Interviewer: One glutamate on a helix of the target, the flagellar secretion chaperone FliS from Bacillota, meets both chains of an antibody Fv.

The target sequence is: MDARGYQQYKQQSINSMTPGELLMLLYDELVKRSTLASIALEKQDWTTFEGALDRCIDIVNYLDETLDHKYPISHDLSRMYDYFTYELGRIKVGRNKKELERVRPMLADMRDAFRAAEKGGDASQEKQA

The starting Fv is: VH: QVQLQESGPGLVKPSETLSLTCTVSGFSIEFQVLHWVRQAPGKGLEWLGVIILDGRTDYNTPFTSRLTISVDTSKNQFSLKLSSVTAADTAVYYCARSRKKGLEHWGQGTLVTVSS VL: EIVLTQSPDFQSVTPKEKVTITCRASQSVSSLLHWYQQKPDQSPKLLIKHASTLLSGIPSRFSGSGSGTDFTLTINSLEAEDAATYYCQQSMNNSYTFGQGTKLEIK

The two are predicted to dock like this:
């Protein structure tokens, strides 16, 4: 499968997903890219490092944009997303390993909390837009 | 830095389809929240719709049957098609990108006239 | 559907005066209300997001306030360059609708 065929297949899979499935995909990608940023930082591969953090920031901005604000929890989530985009931006500029390793587990904890809520069937409905 | 530029025919005949393209540069179009907005001469701003990462769209209610917004990530472009146009569709058409739900970046706009 | 109604539709104002424009939503939009300036033959320019947050580069004479259904844009000492049409816009429920606009002219 060439690059064009792979890209079309990927787009079709995303387009067929329910909002909950897409949300989990984005959280998984967020955590993966933050881990890639950590690896790239250790190798001083700055192109990969900045690209990975840029992708993280784009994902968090997207999550914030798609919040359903009729649910009260959306305000707390939006503030948390503001925190993440701010910190990831600072980490990108400062190349700060300590701060990256502080923020990465917070991203993973959030993903895990949403995954647990999705299995329970309650809180995940409040995050969909 | 993000730049948006509209392009397409300035004249469209009634009953035909209005087709516009917005080229985004400076960043990848992936993970962007992108909009079309129009403004009839002498009138206010009218939001048409939005497209997001997965190709999902939300359209302003009056346009749901005539409007299609699509994205081509390989060209860093997204497009508008408005079918069955009339003189009421004559407007300046803008593409825009939102951040924190505000439309922060705008194209320069392109006038489309619907006339025989 | 959320309708935004601005007041006034038009206002003629003397330089250095304080200008107040209101935007009323038909139902609560929380703080998801944004203000734009548009000068003739130009694209709209975002001034204020989330009711009260000024964008970088916007003069401090502009301010916004409100939440829920009632919002206000204030220009504390009008400059000649502020002659423009001003729009409010809500972004609740993945809907991005605009008010009808308020045109400011300089006397």
């Amino acid at each position: 499968m060439d690059a064009r065929g792979y890209q079309q297949y990927k787009q079709q899979s995303i387009n067929s997903m329910t909002p909950g499935e897409l949300l989990m995909l984005l959280y998984d990608e967020l955590v993966k890219r933050s881990t890639l940023a950590s690896i790239a930082l250790e190798k001083q591969d700055w192109t990969t490092f900045e690209g990975a953090l840029d992708r993280c920031i784009d994902i968090v901005n997207y999550l914030d944009e798609t919040l359903d604000h009729k649910y009260p929890i959306s305000h707390d989530l939006s503030r948390m997303y503001d925190y993440f985009t701010y910190e990831l931006g600072r980490i990108k500029v400062g190349r700060n390993k300590k701060e990256l390793e502080r923020v990465r587990p917070m991203l993973a904890d959030m993903r895990d909390a949403f995954r647990a809520a999705e299995k329970g069937g309650d809180a995940s409905q409040e995050k969909q837009a | 830095q993000v730049q948006l530029q509209e392009s397409g025919p300035g004249l469209v005949k009634p009953s035909e389809t209005l087709s516009l393209t917005c080229t985004v540069s400076g960043f990848s179009i992936e993970f962007q929240v992108l909009h079309w907005v129009r403004q009839a001469p002498g009138k206010g701003l009218e939001w048409l719709g939005v497209i997001i990462l997965d190709g999902r769209t939300d359209y302003n209610t009056p346009f749901t049957s005539r409007l299609t917004i699509s994205v081509d990530t390989s060209k860093n472009q997204f497009s508008l098609k408005l079918s069955s146009v009339t003189a009421a569709d004559t407007a300046v058409y803008y593409c825009a990108r939102s951040r924190k739900k505000g439309l922060e970046h705008w194209g320069q706009g392109t006038l489309v006239t619907v006339s025989s | 559907e959320i309708v935004l109604t601005q007041s006034p539709d038009f206002q003629s104002v003397t330089p250095k005066e304080k200008v107040t424009i209101t935007c009323r939503a038909s139902q609560s939009v929380s703080s998801l209300l944004h203000w734009y300036q548009q000068k003739p033959d130009q694209s709209p320019k975002l001034l204020i997001k989330h009711a009260s947050t000024l964008l970088s580069g916007i003069p401090s004479r502009f301010s916004g306030s409100g939440s829920g259904t009632d919002f206000t844009l204030t220009i504390n000492s009008l400059e000649a360059e502020d002659a423009a049409t001003y729009y409010c816009q809500q972004s609740m429920n993945n809907s991005y609708t605009f008010g009808q606009g308020t045109k400011l002219e300089i006397k």

How should we read this interface?

Designer: Every structure and binding outcome here is computed, not measured. Binder residues carry HC or LC, for heavy or light chain, and unlabelled residues belong to the target. Numbering is sequential along each chain. That glutamate is Glu65, and the site also includes acidic Asp58, Asp64 and Asp82 and a largely hydrophobic patch of Ile14, Leu22, Leu26 and Tyr62. Each step modifies the template, the best design so far.

Interviewer: LC Tyr96 hydrogen-bonds to Glu65. What does LC p.Tyr96Phe do?

Designer: Computed binding is about level, so the template stays. The bond goes with the hydroxyl, while HC Leu53 gains contact with Ile14. Glu65's heavy-chain partners may be enough.

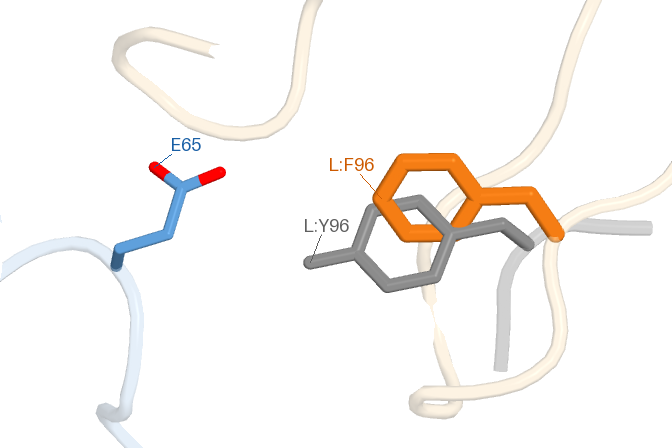
LC p.Tyr96Phe is shown near Glu65, with the old side chain gray, the new one orange and the target blue. In every panel, a dashed line is a polar contact in that particular model; a bond that most other predictions lack is treated as absent in the text.

Interviewer: And HC p.Gly55Leu with HC p.Arg99Ser? The glycine grazes Gln11 and Asn15, while the arginine forms a salt bridge with Asp58 and rests against Asn61.

Designer: The pair ranks far lower. The Fv cannot be placed reliably, so no new contacts explain the drop, and neither mutation can be singled out.

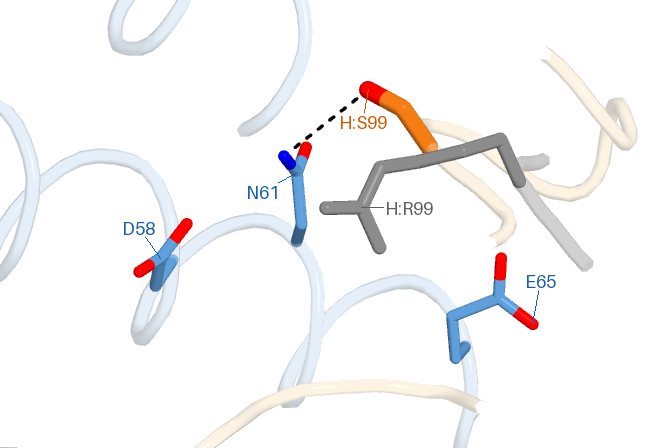
HC p.Arg99Ser is shown with Asp58, Asn61 and Glu65.

Interviewer: What about HC p.Asp54Ser with HC p.Lys100Trp? The aspartate touches Ile14 and Leu22, and its backbone bonds to Gln11. The lysine forms salt bridges with Asp64 and Asp82, and its backbone bonds to Glu65.

Designer: That is a predicted loss, again without a dependable pose. Tryptophan cannot supply the charge those target aspartates pair with, a plausible cause, though this step doesn't isolate it.

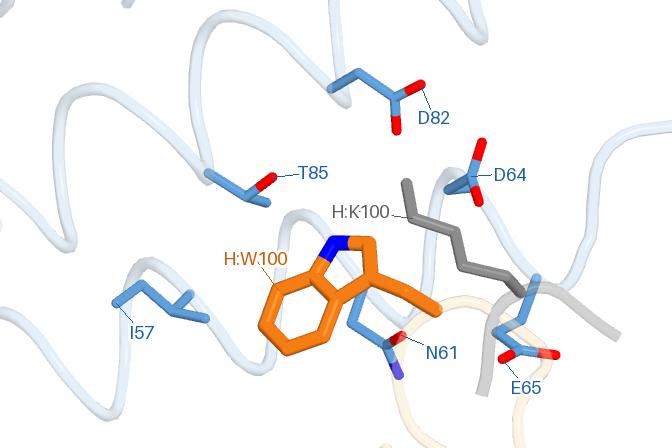
HC p.Lys100Trp is shown with Asn61, Asp64, Glu65 and Asp82.

Interviewer: Suppose HC p.Arg99Thr comes alone, replacing the partner of Asp58 and Asn61?

Designer: Computed binding goes down sharply, and the placement is uncertain. Here the arginine's replacement is responsible. Its long, positively charged side chain probably suits this acidic surface in a way short, neutral threonine cannot.

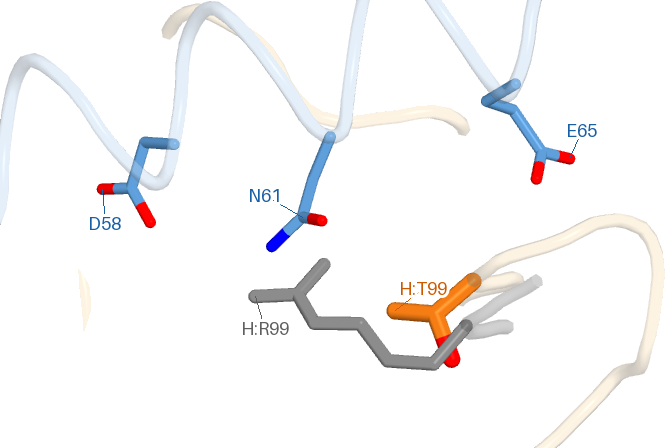
HC p.Arg99Thr is shown with Asp58, Asn61 and Glu65.

Interviewer: HC Ile52 lies against Tyr62. How does HC p.Ile52Arg fare?

Designer: It is predicted to bind much more tightly and becomes the template. The arginine still meets Tyr62, which now also touches HC Val33 and hydrogen-bonds to the HC Leu53 backbone. HC Lys101 gains a bond to the Leu67 backbone, while LC Met92 leaves His69. The arginine makes no salt bridge with the target, so the benefit may come from better seating of the surrounding loops.

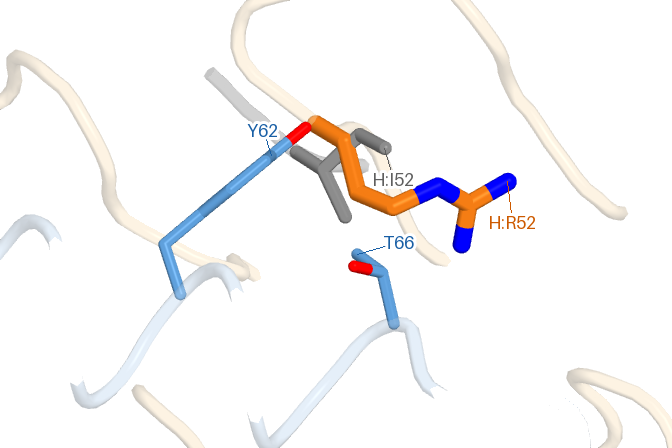
HC p.Ile52Arg is shown with Tyr62 and Thr66.

Interviewer: Take HC p.Arg56Val with HC p.Arg99His. HC Arg56 skims Met17, Thr18, Pro19 and Leu22, and HC Arg99 still engages Asp58 and Asn61.

Designer: That is a far poorer predicted binder. The valine finds no lasting contact, and the histidine only brushes Asn61 and Glu65. Losing the charge near Asp58 fits the threonine result, although both mutations may contribute.

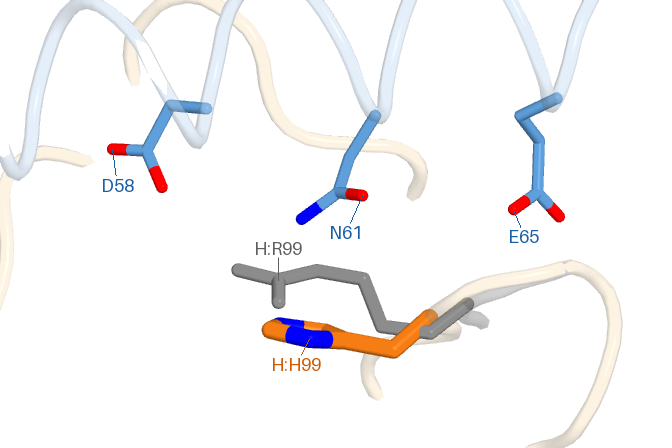
HC p.Arg99His is shown with Asp58, Asn61 and Glu65.

Interviewer: HC Phe31 nestles among Leu26, Arg55, Asp58 and Ile59. What follows from HC p.Phe31Asn?

Designer: A large predicted loss. Asparagine makes only glancing contact with those residues and Tyr62. A small polar amide presumably cannot cover the nonpolar surface that the ring does.

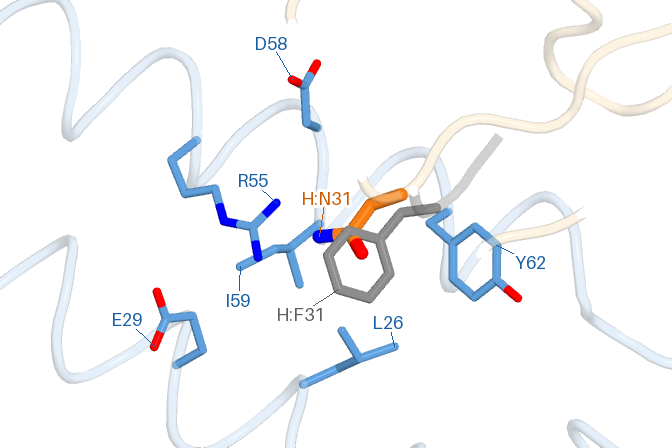
HC p.Phe31Asn is shown with Leu26, Arg55, Asp58, Ile59 and Tyr62.

Interviewer: And changing that ring by HC p.Phe31Met, alongside HC p.Leu53Gly? The leucine leans on Tyr62 and bonds to it through its backbone.

Designer: The design ranks far lower. Methionine reaches Leu26 and Tyr62 but gives up Arg55, Asp58 and Ile59. Glycine hardly meets Tyr62, and HC Gln32 loses a hydrogen bond to Asp58. Thinner hydrophobic packing at either position could be responsible.

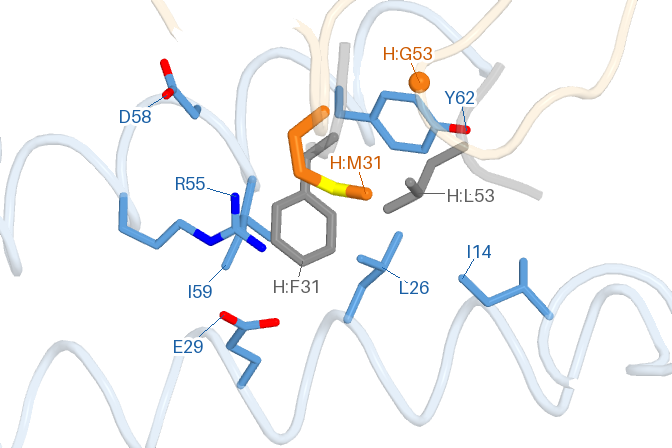
HC p.Phe31Met and HC p.Leu53Gly are shown with Leu26, Arg55, Asp58, Ile59 and Tyr62.

Interviewer: In this template HC Asp54 sits against Leu22. What does HC p.Asp54Ser do by itself?

Designer: Computed binding is essentially unchanged, and the template stays. Serine only grazes Leu22, so the carboxylate seems to add little. That casts suspicion on HC p.Lys100Trp in the earlier pair, though the template differs.

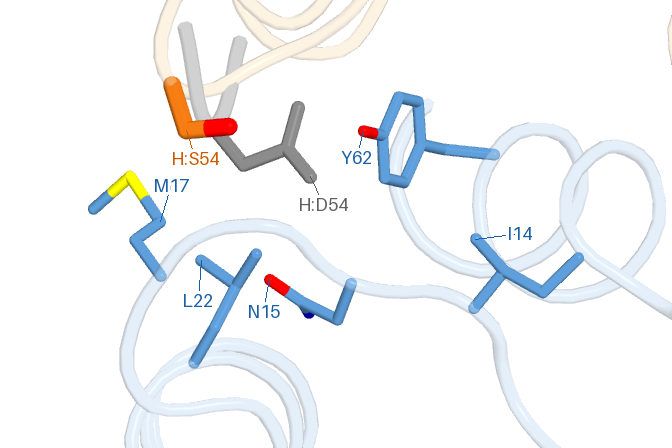
HC p.Asp54Ser is shown with Ile14, Met17 and Leu22.

Interviewer: Consider HC p.Ser98Tyr with HC p.Lys101Tyr. Both original residues hydrogen-bond to Glu65, and the lysine also bonds to the Leu67 backbone and lies along Glu65 and His69.

Designer: The pair is predicted to bind much more weakly, with no trustworthy pose. Bulky rings may disrupt the polar network around Glu65, but their separate effects are unknown.

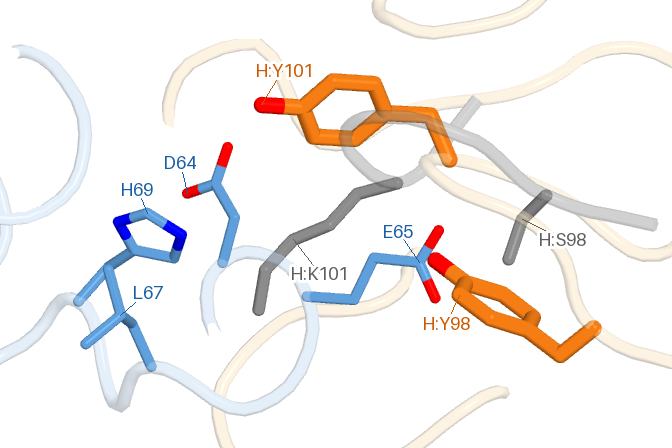
HC p.Ser98Tyr and HC p.Lys101Tyr are shown with Asp64, Glu65, Leu67 and His69.

Interviewer: HC Gln32 hydrogen-bonds to Asp58. What happens with HC p.Gln32Phe?

Designer: Computed binding goes down. Phenylalanine cannot make that bond and merely skims Tyr62. HC Arg52 loses its Tyr62 contact, although LC Met92 regains His69. The larger side chain may unsettle its neighbours.

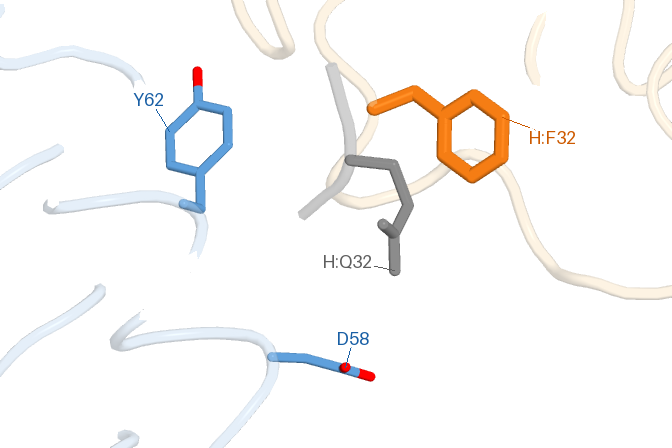
HC p.Gln32Phe is shown with Asp58 and Tyr62.

Interviewer: Back at HC Asp54, against Leu22, what about HC p.Asp54Leu?

Designer: It brings a predicted gain and becomes the template. Leucine contacts Ile14, Met17 and Leu22, though HC Lys101 loses its bond to the Glu65 backbone. This greasy patch apparently rewards nonpolar bulk, which neither aspartate nor serine offers.

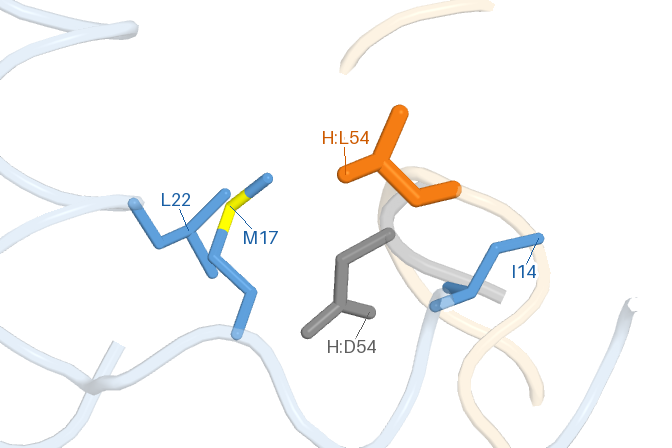
HC p.Asp54Leu is shown with Ile14, Met17 and Leu22, the old binder laid onto the new pose.

Interviewer: HC Gln32 now only brushes Asp58 and Tyr62. How does HC p.Gln32Arg compare?

Designer: It ranks far lower. The new arginine does form a salt bridge with Asp58, but HC Arg99 loses contact with Asn61. As with phenylalanine, a bigger residue here seems to disturb its neighbours, at a cost the charge pair doesn't repay.

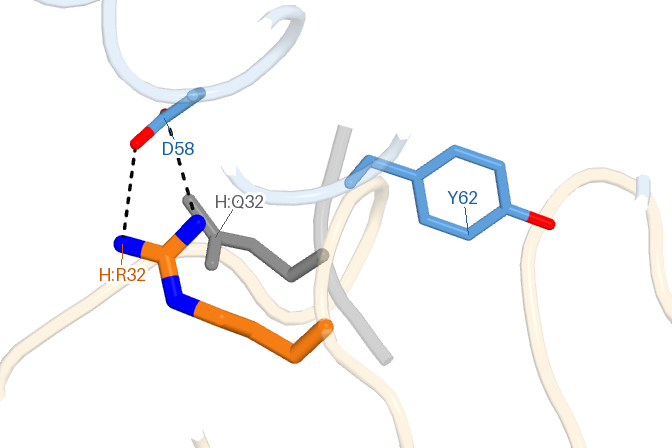
HC p.Gln32Arg is shown with Asp58 and Tyr62.

Interviewer: HC Ser28 lightly touches Arg55 and Asp58. And HC p.Ser28Ile?

Designer: It ranks about the same and isn't kept. Isoleucine settles against Arg55, but perhaps that contact is too exposed to matter.

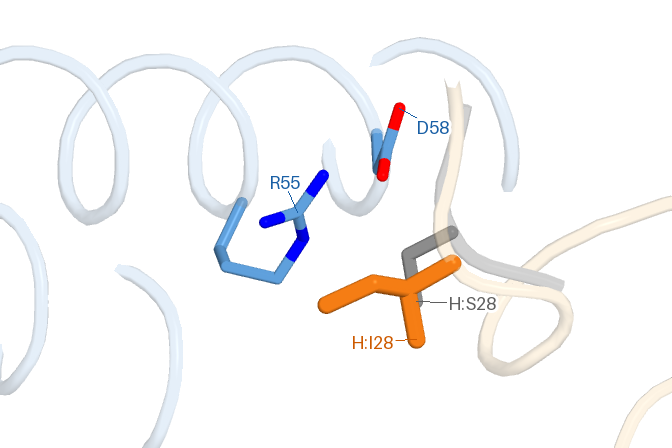
HC p.Ser28Ile is shown with Arg55 and Asp58.

Interviewer: In this template HC Arg99 rests on Asn61, without the salt bridge. What does HC p.Arg99Tyr give?

Designer: A much poorer predicted binder. Tyrosine touches Asn61 and hydrogen-bonds to it, and HC Lys101 regains its bond to the Glu65 backbone, while HC Lys100 loses one to Ser78. Those contacts don't explain so large a drop. Every replacement here gives up a full positive charge, which may matter near the acidic helix even without a direct bridge.

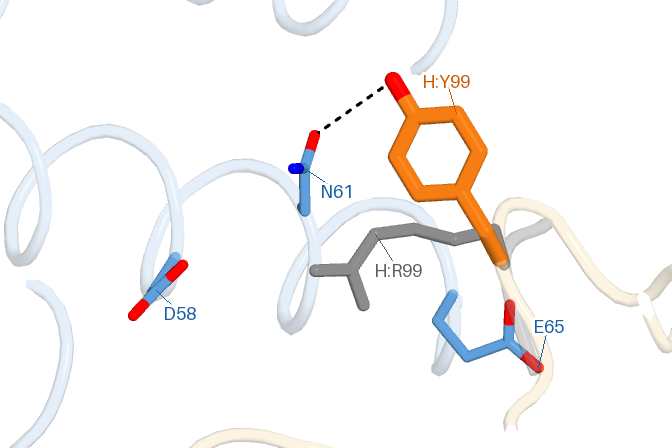
HC p.Arg99Tyr is shown with Asp58, Asn61 and Glu65.

Interviewer: What about HC p.Leu53Ile with LC p.Ser30Leu? HC Leu53 contacts Leu22, Leu26 and Tyr62, with a backbone bond to that tyrosine. LC Ser30 has no consistent target partner.

Designer: Computed binding goes up, and both mutations enter the template. Isoleucine keeps the packing without the backbone bond, LC Leu30 reaches His69 and Lys70, and HC Arg56 loses a bond to the Met17 backbone. Added coverage of the His69 loop is a plausible reason, but neither mutation is tested alone.

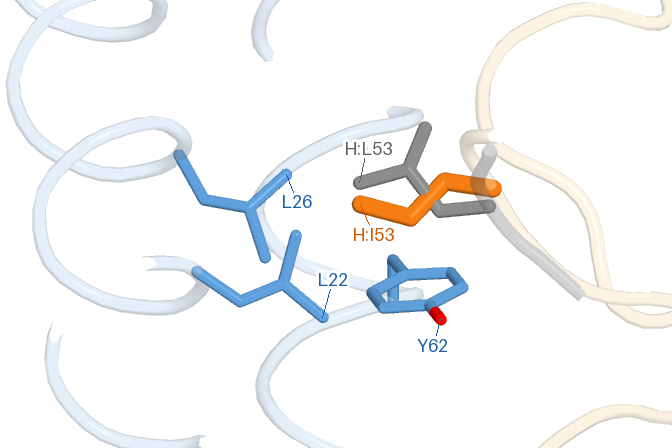
HC p.Leu53Ile is shown with Leu22, Leu26 and Tyr62.

Interviewer: And HC p.Phe31Tyr with LC p.Tyr96Phe? HC Phe31 now meets Leu26, Glu29, Arg55, Asp58 and Ile59, while LC Tyr96 bonds to Glu65.

Designer: Predicted binding holds about steady, so the template stays. HC Tyr31 keeps those contacts except Glu29, and LC Phe96 again lets go of Glu65. Either aromatic ring seems able to fill the space beside Leu26.

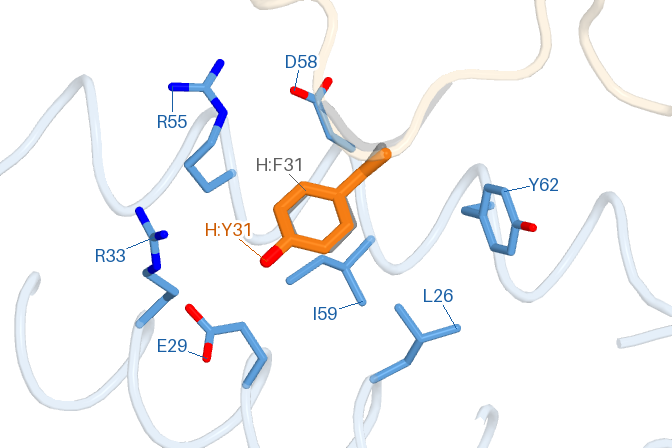
HC p.Phe31Tyr is shown with Leu26, Glu29, Arg55, Asp58 and Ile59.

Interviewer: Which design ranks highest overall?

Designer: The one carrying HC p.Ile52Arg, HC p.Leu53Ile, HC p.Asp54Leu and LC p.Ser30Leu. It is predicted to bind much more tightly than the start, with a confidently modelled interface.

Its sequence is: VH: QVQLQESGPGLVKPSETLSLTCTVSGFSIEFQVLHWVRQAPGKGLEWLGVIRILGRTDYNTPFTSRLTISVDTSKNQFSLKLSSVTAADTAVYYCARSRKKGLEHWGQGTLVTVSS VL: EIVLTQSPDFQSVTPKEKVTITCRASQSVLSLLHWYQQKPDQSPKLLIKHASTLLSGIPSRFSGSGSGTDFTLTINSLEAEDAATYYCQQSMNNSYTFGQGTKLEIK

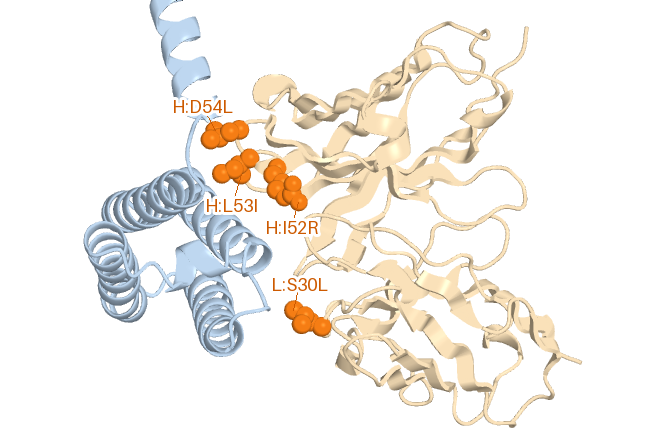
The final complex is shown with the target pale blue, the binder pale orange and side chains that differ from the start as orange spheres.

Interviewer: So what does FliS want from a binder?

Designer: The predictions favor an aromatic ring at HC position 31 against Leu26 and Ile59, arginine at HC 52 beside Tyr62, and branched hydrophobic residues at HC 53 and 54 over Ile14, Leu22 and Leu26. Leucine at LC 30 may help at His69 and Lys70. Along the acidic surface, they favor keeping HC Arg99 and, on evidence from paired mutations, HC Lys100 facing Asp64 and Asp82, with HC Ser98 and HC Lys101 around Glu65.

HC 28 tolerates isoleucine and LC 96 phenylalanine. The predictions argue against a small polar residue at HC 31, extra bulk at HC 32, and trading the positive charges at HC 99 to 101 for neutral side chains. A new salt bridge or hydrogen bond can come with a large predicted loss, so weigh each against what the rest of the interface gives up.